The target is an NAD-dependent epimerase/dehydratase domain-containing protein from Hanseniaspora.

Target sequence: MSTEKKTVFLSGASGYIAQHTVKQLLDSGKFKVIGSVRSEEKGNSLAKNFNSPDLSFVYVKDISSETAFDEAFKQYGSEIDYVVHTASPVAFDVTDVNKDLIIPAKIGSTGIFKASVKYAPNLKHFVITSSSFAILDLLRENDHSLHLNEQSWNPITFEDSLKDAVQGYCYSKKIAEQTVWKLGKELNVQFGITAINPTYALGPQCFDSSVTSVLNVSCEFVNKLIHSKSDSEIDKSFVGPNIDVRDVARAHIEPLLNSEKFNGQRLLLSNGRFGAQSIVDILNEIPQLKGKIAVGTPHSDDDIQNRMSVINNEKTKELLGFEFISLEKSIKDTASQILKVEGKL

Starting minibinder sequence: NDEDEMIRELFDLAFKYIRSVRNGKDEEEQEELREKLIELLKKLIKKRRDDDDDDPYSIFFTILYHMLKNKDSAEELIRFFSIFFRMQI

All structures and outcomes described here are computational predictions, not measurements.

## Mutant 1: I45M, I78F and R86H

The binder takes I45M in helix 2, with I78F and R86H in helix 4, and predicted affinity falls sharply. In the starting design, I45 rests against target V94, R86 lies on target F133 and forms a salt bridge with E141, and I78 has no consistent partner. The mutant cannot be placed reliably on the target, so its contacts cannot show which substitution is responsible. The starting sequence remains the working design.

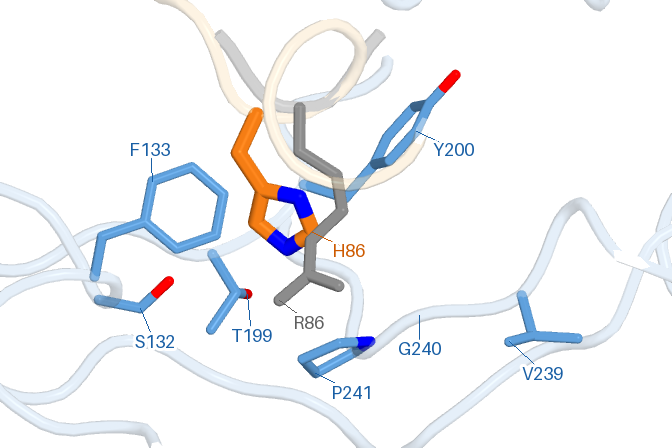
R86H, with the old side chain in gray, the new one in orange and target residues including F133, Y200 and V239 in blue. Each close-up shows one of several predicted models, with close polar atoms joined by dashes; the discussion ignores those that don't recur across predictions.

## Mutant 2: T62A

With T62A in helix 3, the modelled interface improves. The threonine touches target D100, whereas the alanine sits against the target loop residues F92, D93 and V94, probably because the smaller side chain lets the helix settle closer. Elsewhere, binder D12 and R22 gain salt bridges to target K224 and D235, although binder D4 loses hydrogen bonds to the target backbone. T62A enters the working design.

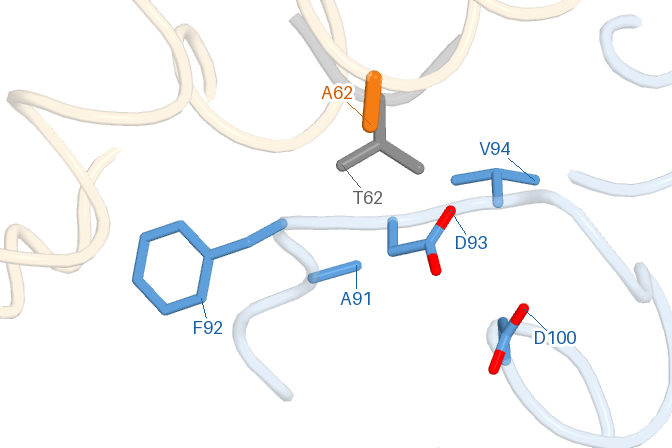
T62A beside target F92, D93, V94 and D100.

## Mutant 3: I59T and F85K

Predicted affinity rises when I59T in helix 3 is combined with F85K in helix 4. T59 gives up contact with target L101, but keeps the main-chain hydrogen bond to A91 and adds one from its hydroxyl to the same residue's backbone. K85 still lies against target Y200, F221 and F238, while its amino group forms a salt bridge with D235 and a hydrogen bond with S237.

Both substitutions add polar bonds while preserving much of the packing, so either could account for the gain. Both are carried forward.

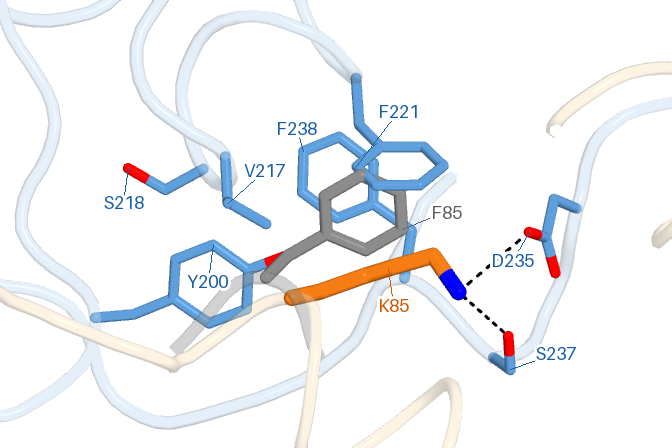
F85K among target Y200, F221, D235, S237 and F238.

## Mutant 4: D53K

D53K reverses a charge in the loop before helix 3, and predicted affinity is higher. The aspartate forms a salt bridge with target K42, while the lysine only grazes target V90 and F92. Farther away, binder I89 regains contact with target T129. These contacts do not readily explain the improvement, but the working design now includes K53.

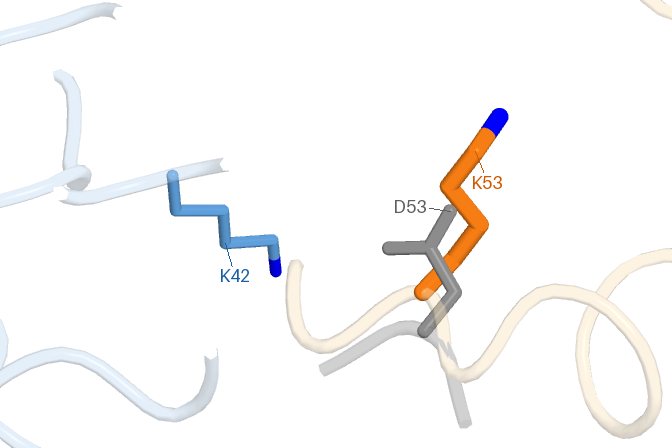
D53K shown with target K42.

## Mutant 5: D54A and R86Y

Pairing D54A in the same loop with R86Y in helix 4 leaves predicted affinity about the same. A54 trades salt bridges to target R38 and K42 for packing against V90 and F92, while still touching R38. Y86 loses the salt bridge to target E141 and the hydrogen bond to the V239 backbone, but adds contact with T199 and P241. New packing may offset the lost polar bonds. The pair is not adopted.

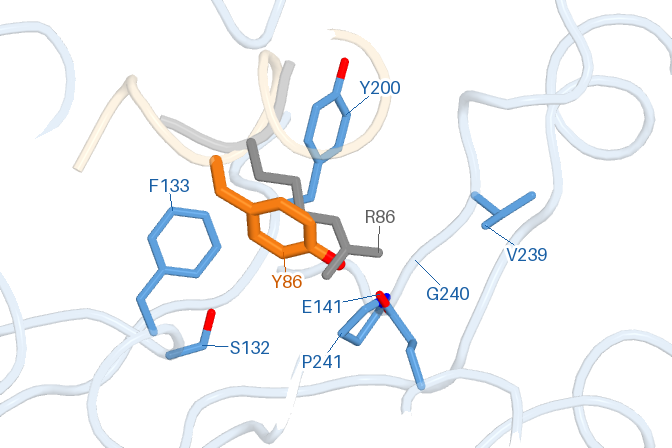
R86Y near target F133, E141, Y200 and P241.

## Mutant 6: D54I and I63Y

The modelled interface deteriorates badly with D54I in the loop and I63Y in helix 3. I54 abandons the salt bridges to target R38 and K42 and lies along V90, A91 and F92. Y63 keeps the isoleucine's target neighbors, L101, A165 and Y169, and also reaches V94. Since the previous mutant loses the same bridges at position 54 without net harm, added bulk at one or both sites is a likelier cause. Both substitutions are dropped.

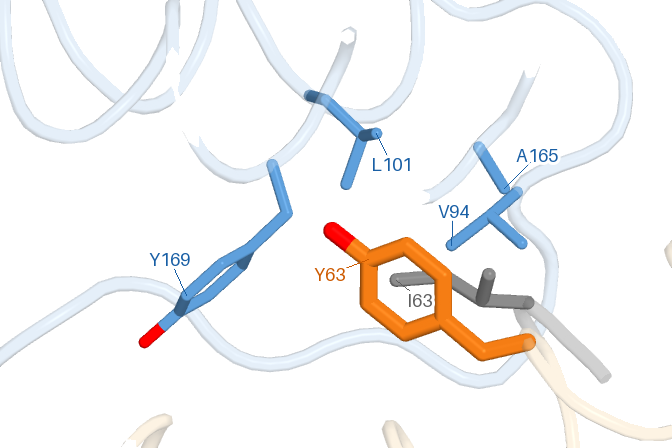
I63Y among target V94, L101, A165 and Y169.

## Mutant 7: Y57F

Y57F removes a hydroxyl from helix 3, and predicted affinity is lower. The ring still contacts target V214, N216 and V217, but can no longer hydrogen-bond to the backbone of L215. Binder R8 also loses its salt bridge to target E220. The hydroxyl appears to anchor the ring against this target loop, and the working design keeps its tyrosine.

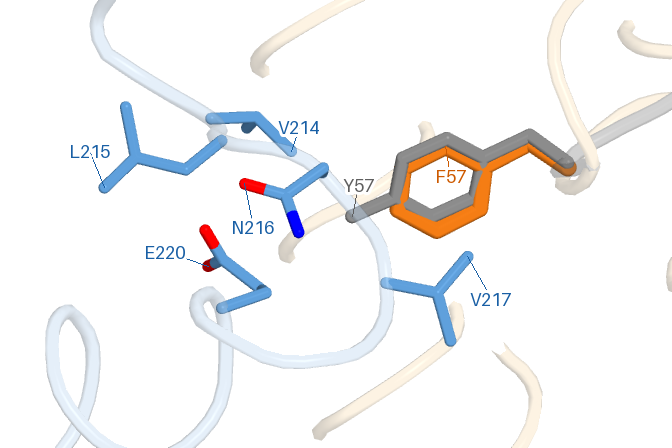
Y57F against target V214, L215, N216 and V217.

## Mutant 8: E76K

After E76K in helix 4, predicted affinity is essentially unchanged. The glutamate sits near the like charge of target D164, and the lysine turns that pairing into a salt bridge. The exchange looks favorable, but ion pairs often yield little when water competes for both partners, which may be the case here. The working design stays as it is.

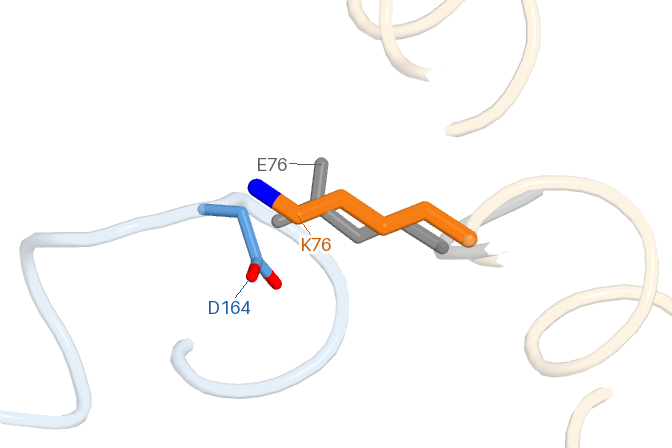
E76K opposite target D164.

## Mutant 9: F11W and S58D

F11W in helix 1 and S58D in helix 3 together make predicted affinity fall steeply. F11 touches target E220 and F221, whereas the tryptophan touches only E220, and binder R8 and F15 lose contacts too. D58 keeps the serine's contact with target F92 and adds V90, placing a carboxylate beside nonpolar groups. A poorly fitting ring or a partly buried charge could each be costly. Neither substitution is kept.

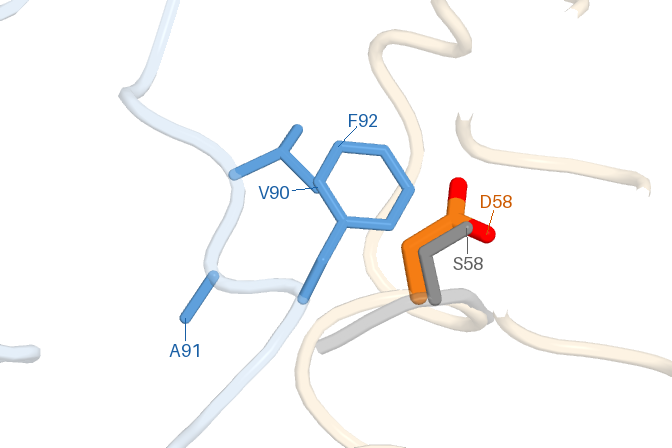
S58D beside target V90, A91 and F92.

## Mutant 10: Q88N

Shortening a side chain in the binder's tail with Q88N makes no clear difference to predicted affinity. The glutamine hydrogen-bonds to the backbone of target T199 and touches A201, while the asparagine bonds to S218 instead. One polar partner seems to stand in for the other, and Q88 is retained.

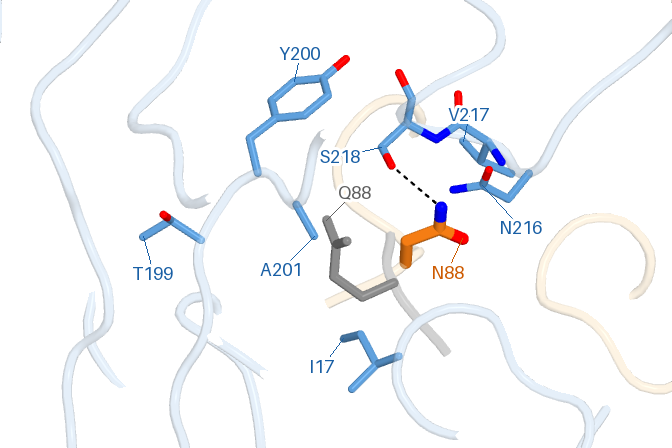
Q88N with target T199, A201 and S218.

## Mutant 11: I83V

Predicted affinity holds steady with I83V in helix 4. The isoleucine contacts target F133 and L138, and the valine contacts F133 and V166. This hydrophobic patch apparently accepts either branched side chain. The working design keeps I83.

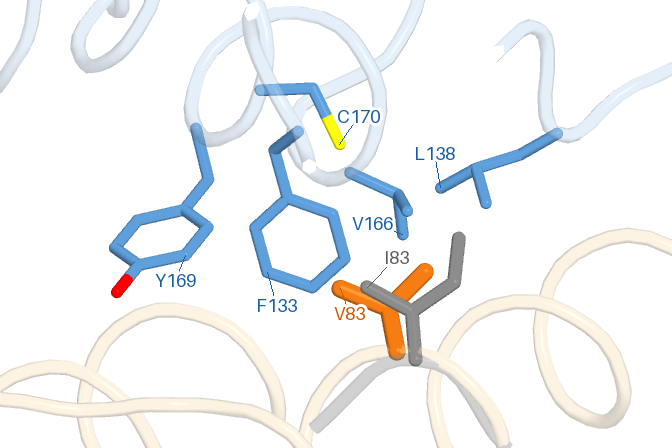
I83V near target F133, L138, V166 and Y169.

## Mutant 12: I7V, I63Y and H66L

This mutant combines I7V in helix 1 with I63Y and H66L in helix 3, and its predicted affinity is far lower. In the working design, I7 touches target V214, I63 fits against target L101, A165 and Y169, and H66 lies on target V94 and T95, hydrogen-bonding to the V94 backbone. The mutant has no dependable bound arrangement to compare. I63Y is now common to two large losses, which makes it suspect, although it is not tested alone. All three substitutions are discarded.

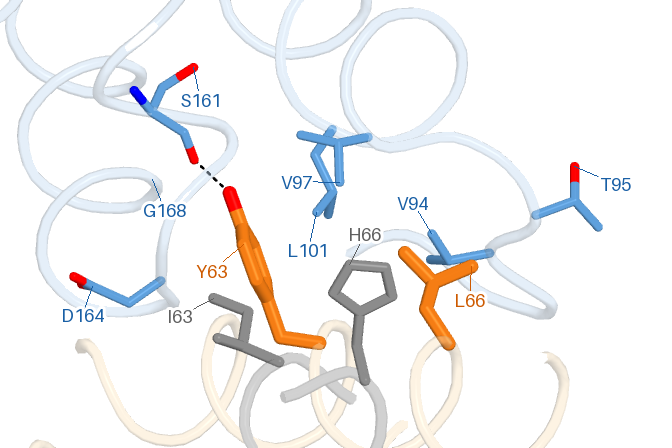
I63Y and H66L with target V94, T95, V97 and L101.

## Mutant 13: D54A, H66Y and E76K

When D54A in the loop, H66Y in helix 3 and E76K in helix 4 are made together, the modelled interface improves. A54 gives up its salt bridges and rests on target R38 and V90. Y66 loses the histidine's hydrogen bond to the target V94 backbone, but extends its packing beyond V94 and T95 to V97 and A165. K76 touches target D164, relieving the like-charge pairing without forming a salt bridge.

D54A and E76K have each appeared in a neutral mutant, so the tyrosine's broader reach is a plausible explanation, but the three may act jointly. All join the working design.

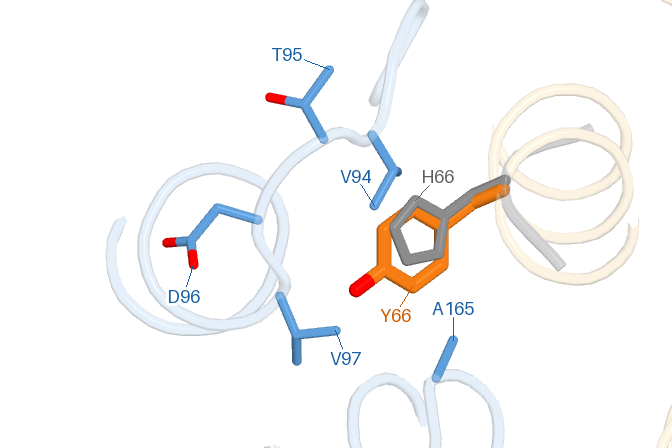
H66Y beside target V94, T95, V97 and A165.

## Mutant 14: Y57L

Predicted affinity falls with Y57L in helix 3. The leucine reaches only target V217, losing the tyrosine's contacts with V214 and N216 and its hydrogen bond to the L215 backbone. Binder F11 also comes away from target E220, F221 and K224. Taken with Y57F, this suggests that the site favors a ring that can deliver a hydroxyl to the backbone. Y57 stays.

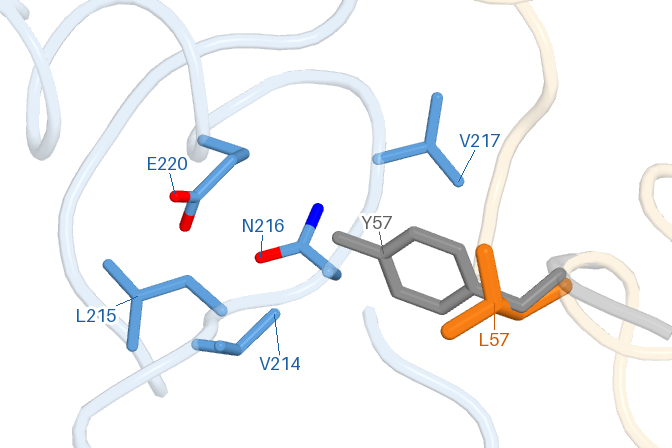
Y57L alongside target V214, L215, N216 and V217.

## Mutant 15: S82R

The modelled interface is neither better nor worse for S82R in helix 4. The serine hydrogen-bonds to the backbone of target S237. The arginine instead stretches along S237 and V239 and forms a salt bridge with E141. The lost bond and the cost of ordering a long side chain may cancel that gain. S82 remains in place.

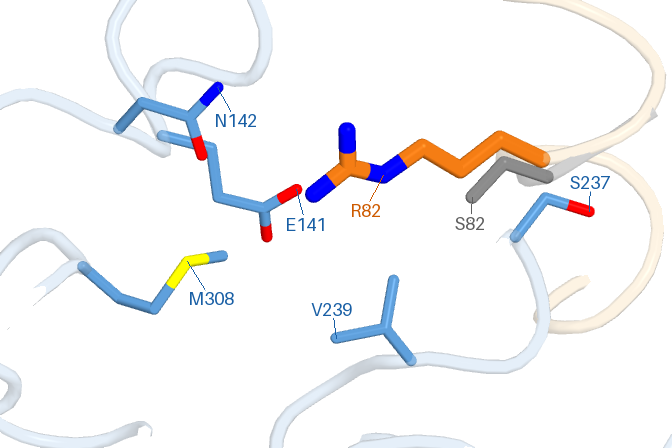
S82R near target E141, S237 and V239.

## Mutant 16: I83V

Repeated in the current working design, I83V again leaves predicted affinity about level. Here the isoleucine touches target F133, L138 and V166, and the valine loses only L138. That contact seems to contribute little, and the substitution is not adopted.

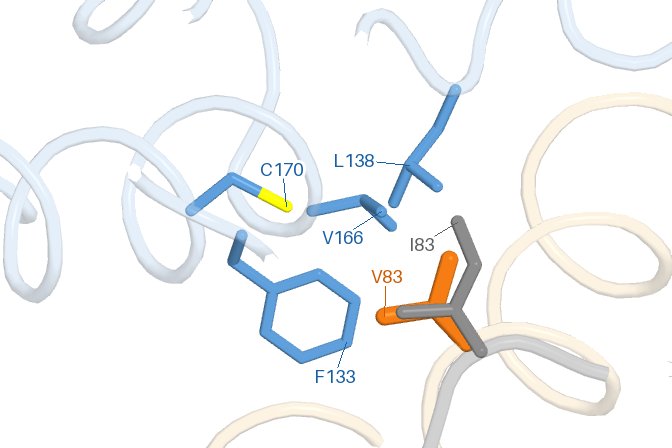
I83V with target F133, L138, V166 and C170.

## Mutant 17: F84S

F84S removes a ring from helix 4, and predicted affinity is much as before. The phenylalanine lies against target V217 and F221, while the serine merely brushes V217. The contacts do not explain why losing this packing costs so little. The working design keeps F84.

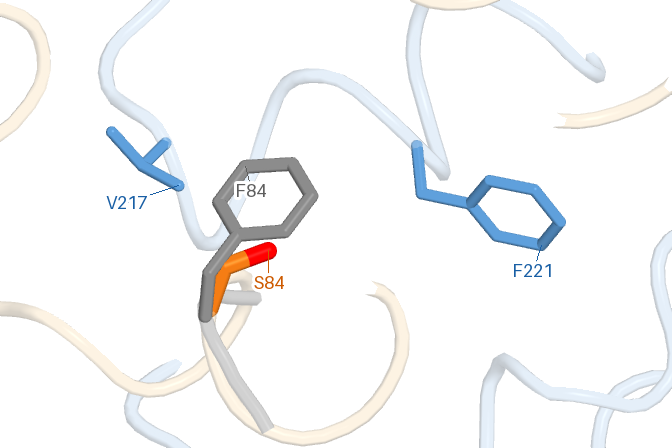
F84S beside target V217 and F221.

## The final design

The best design is mutant 13, which carries D53K, D54A, I59T, T62A, H66Y, E76K and F85K. Its complex is modelled with confidence, and its predicted affinity is far higher than that of the starting design.

Final sequence: NDEDEMIRELFDLAFKYIRSVRNGKDEEEQEELREKLIELLKKLIKKRRDDDKADPYSTFFAILYYMLKNKDSAEKLIRFFSIFKRMQI

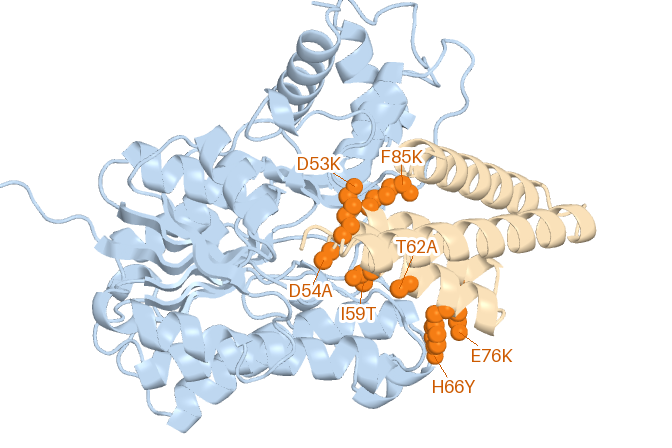
The final complex, with the target in pale blue, the binder in pale orange and the side chains that differ from the start as orange spheres.

## What the target wants from a binder

The clearest predicted preferences lie in binder helix 3. Position 57 favors tyrosine, which packs along target V214, N216 and V217 and bonds to the L215 backbone. Position 62 favors a small alanine against the target loop around D93. Threonine at 59, bonded to target A91, and tyrosine at 66, spread across target V94 and V97, belong to favored combinations, while isoleucine at 63 sits against target L101 and Y169.

In helix 4, the best model has a lysine at 85, also introduced in combination, whose stem lies on the target's aromatic rings and whose tip reaches D235. Position 83 accepts isoleucine or valine, and the single substitutions at 76, 82, 84 and tail position 88 are predicted to be neutral. In the loop before helix 3, lysine is favored over aspartate at 53, and alanine is accommodated at 54.

The predictions argue against phenylalanine or leucine at 57. With less certainty about the individual causes, they also disfavor combinations that put larger side chains at 54 and 63, that pair tryptophan at 11 with an acid at 58, or that join I45M, I78F and R86H. An extra salt bridge is not enough by itself to raise predicted affinity, and the models appear to favor close fit and hydrogen bonds to the backbone of the target's loops.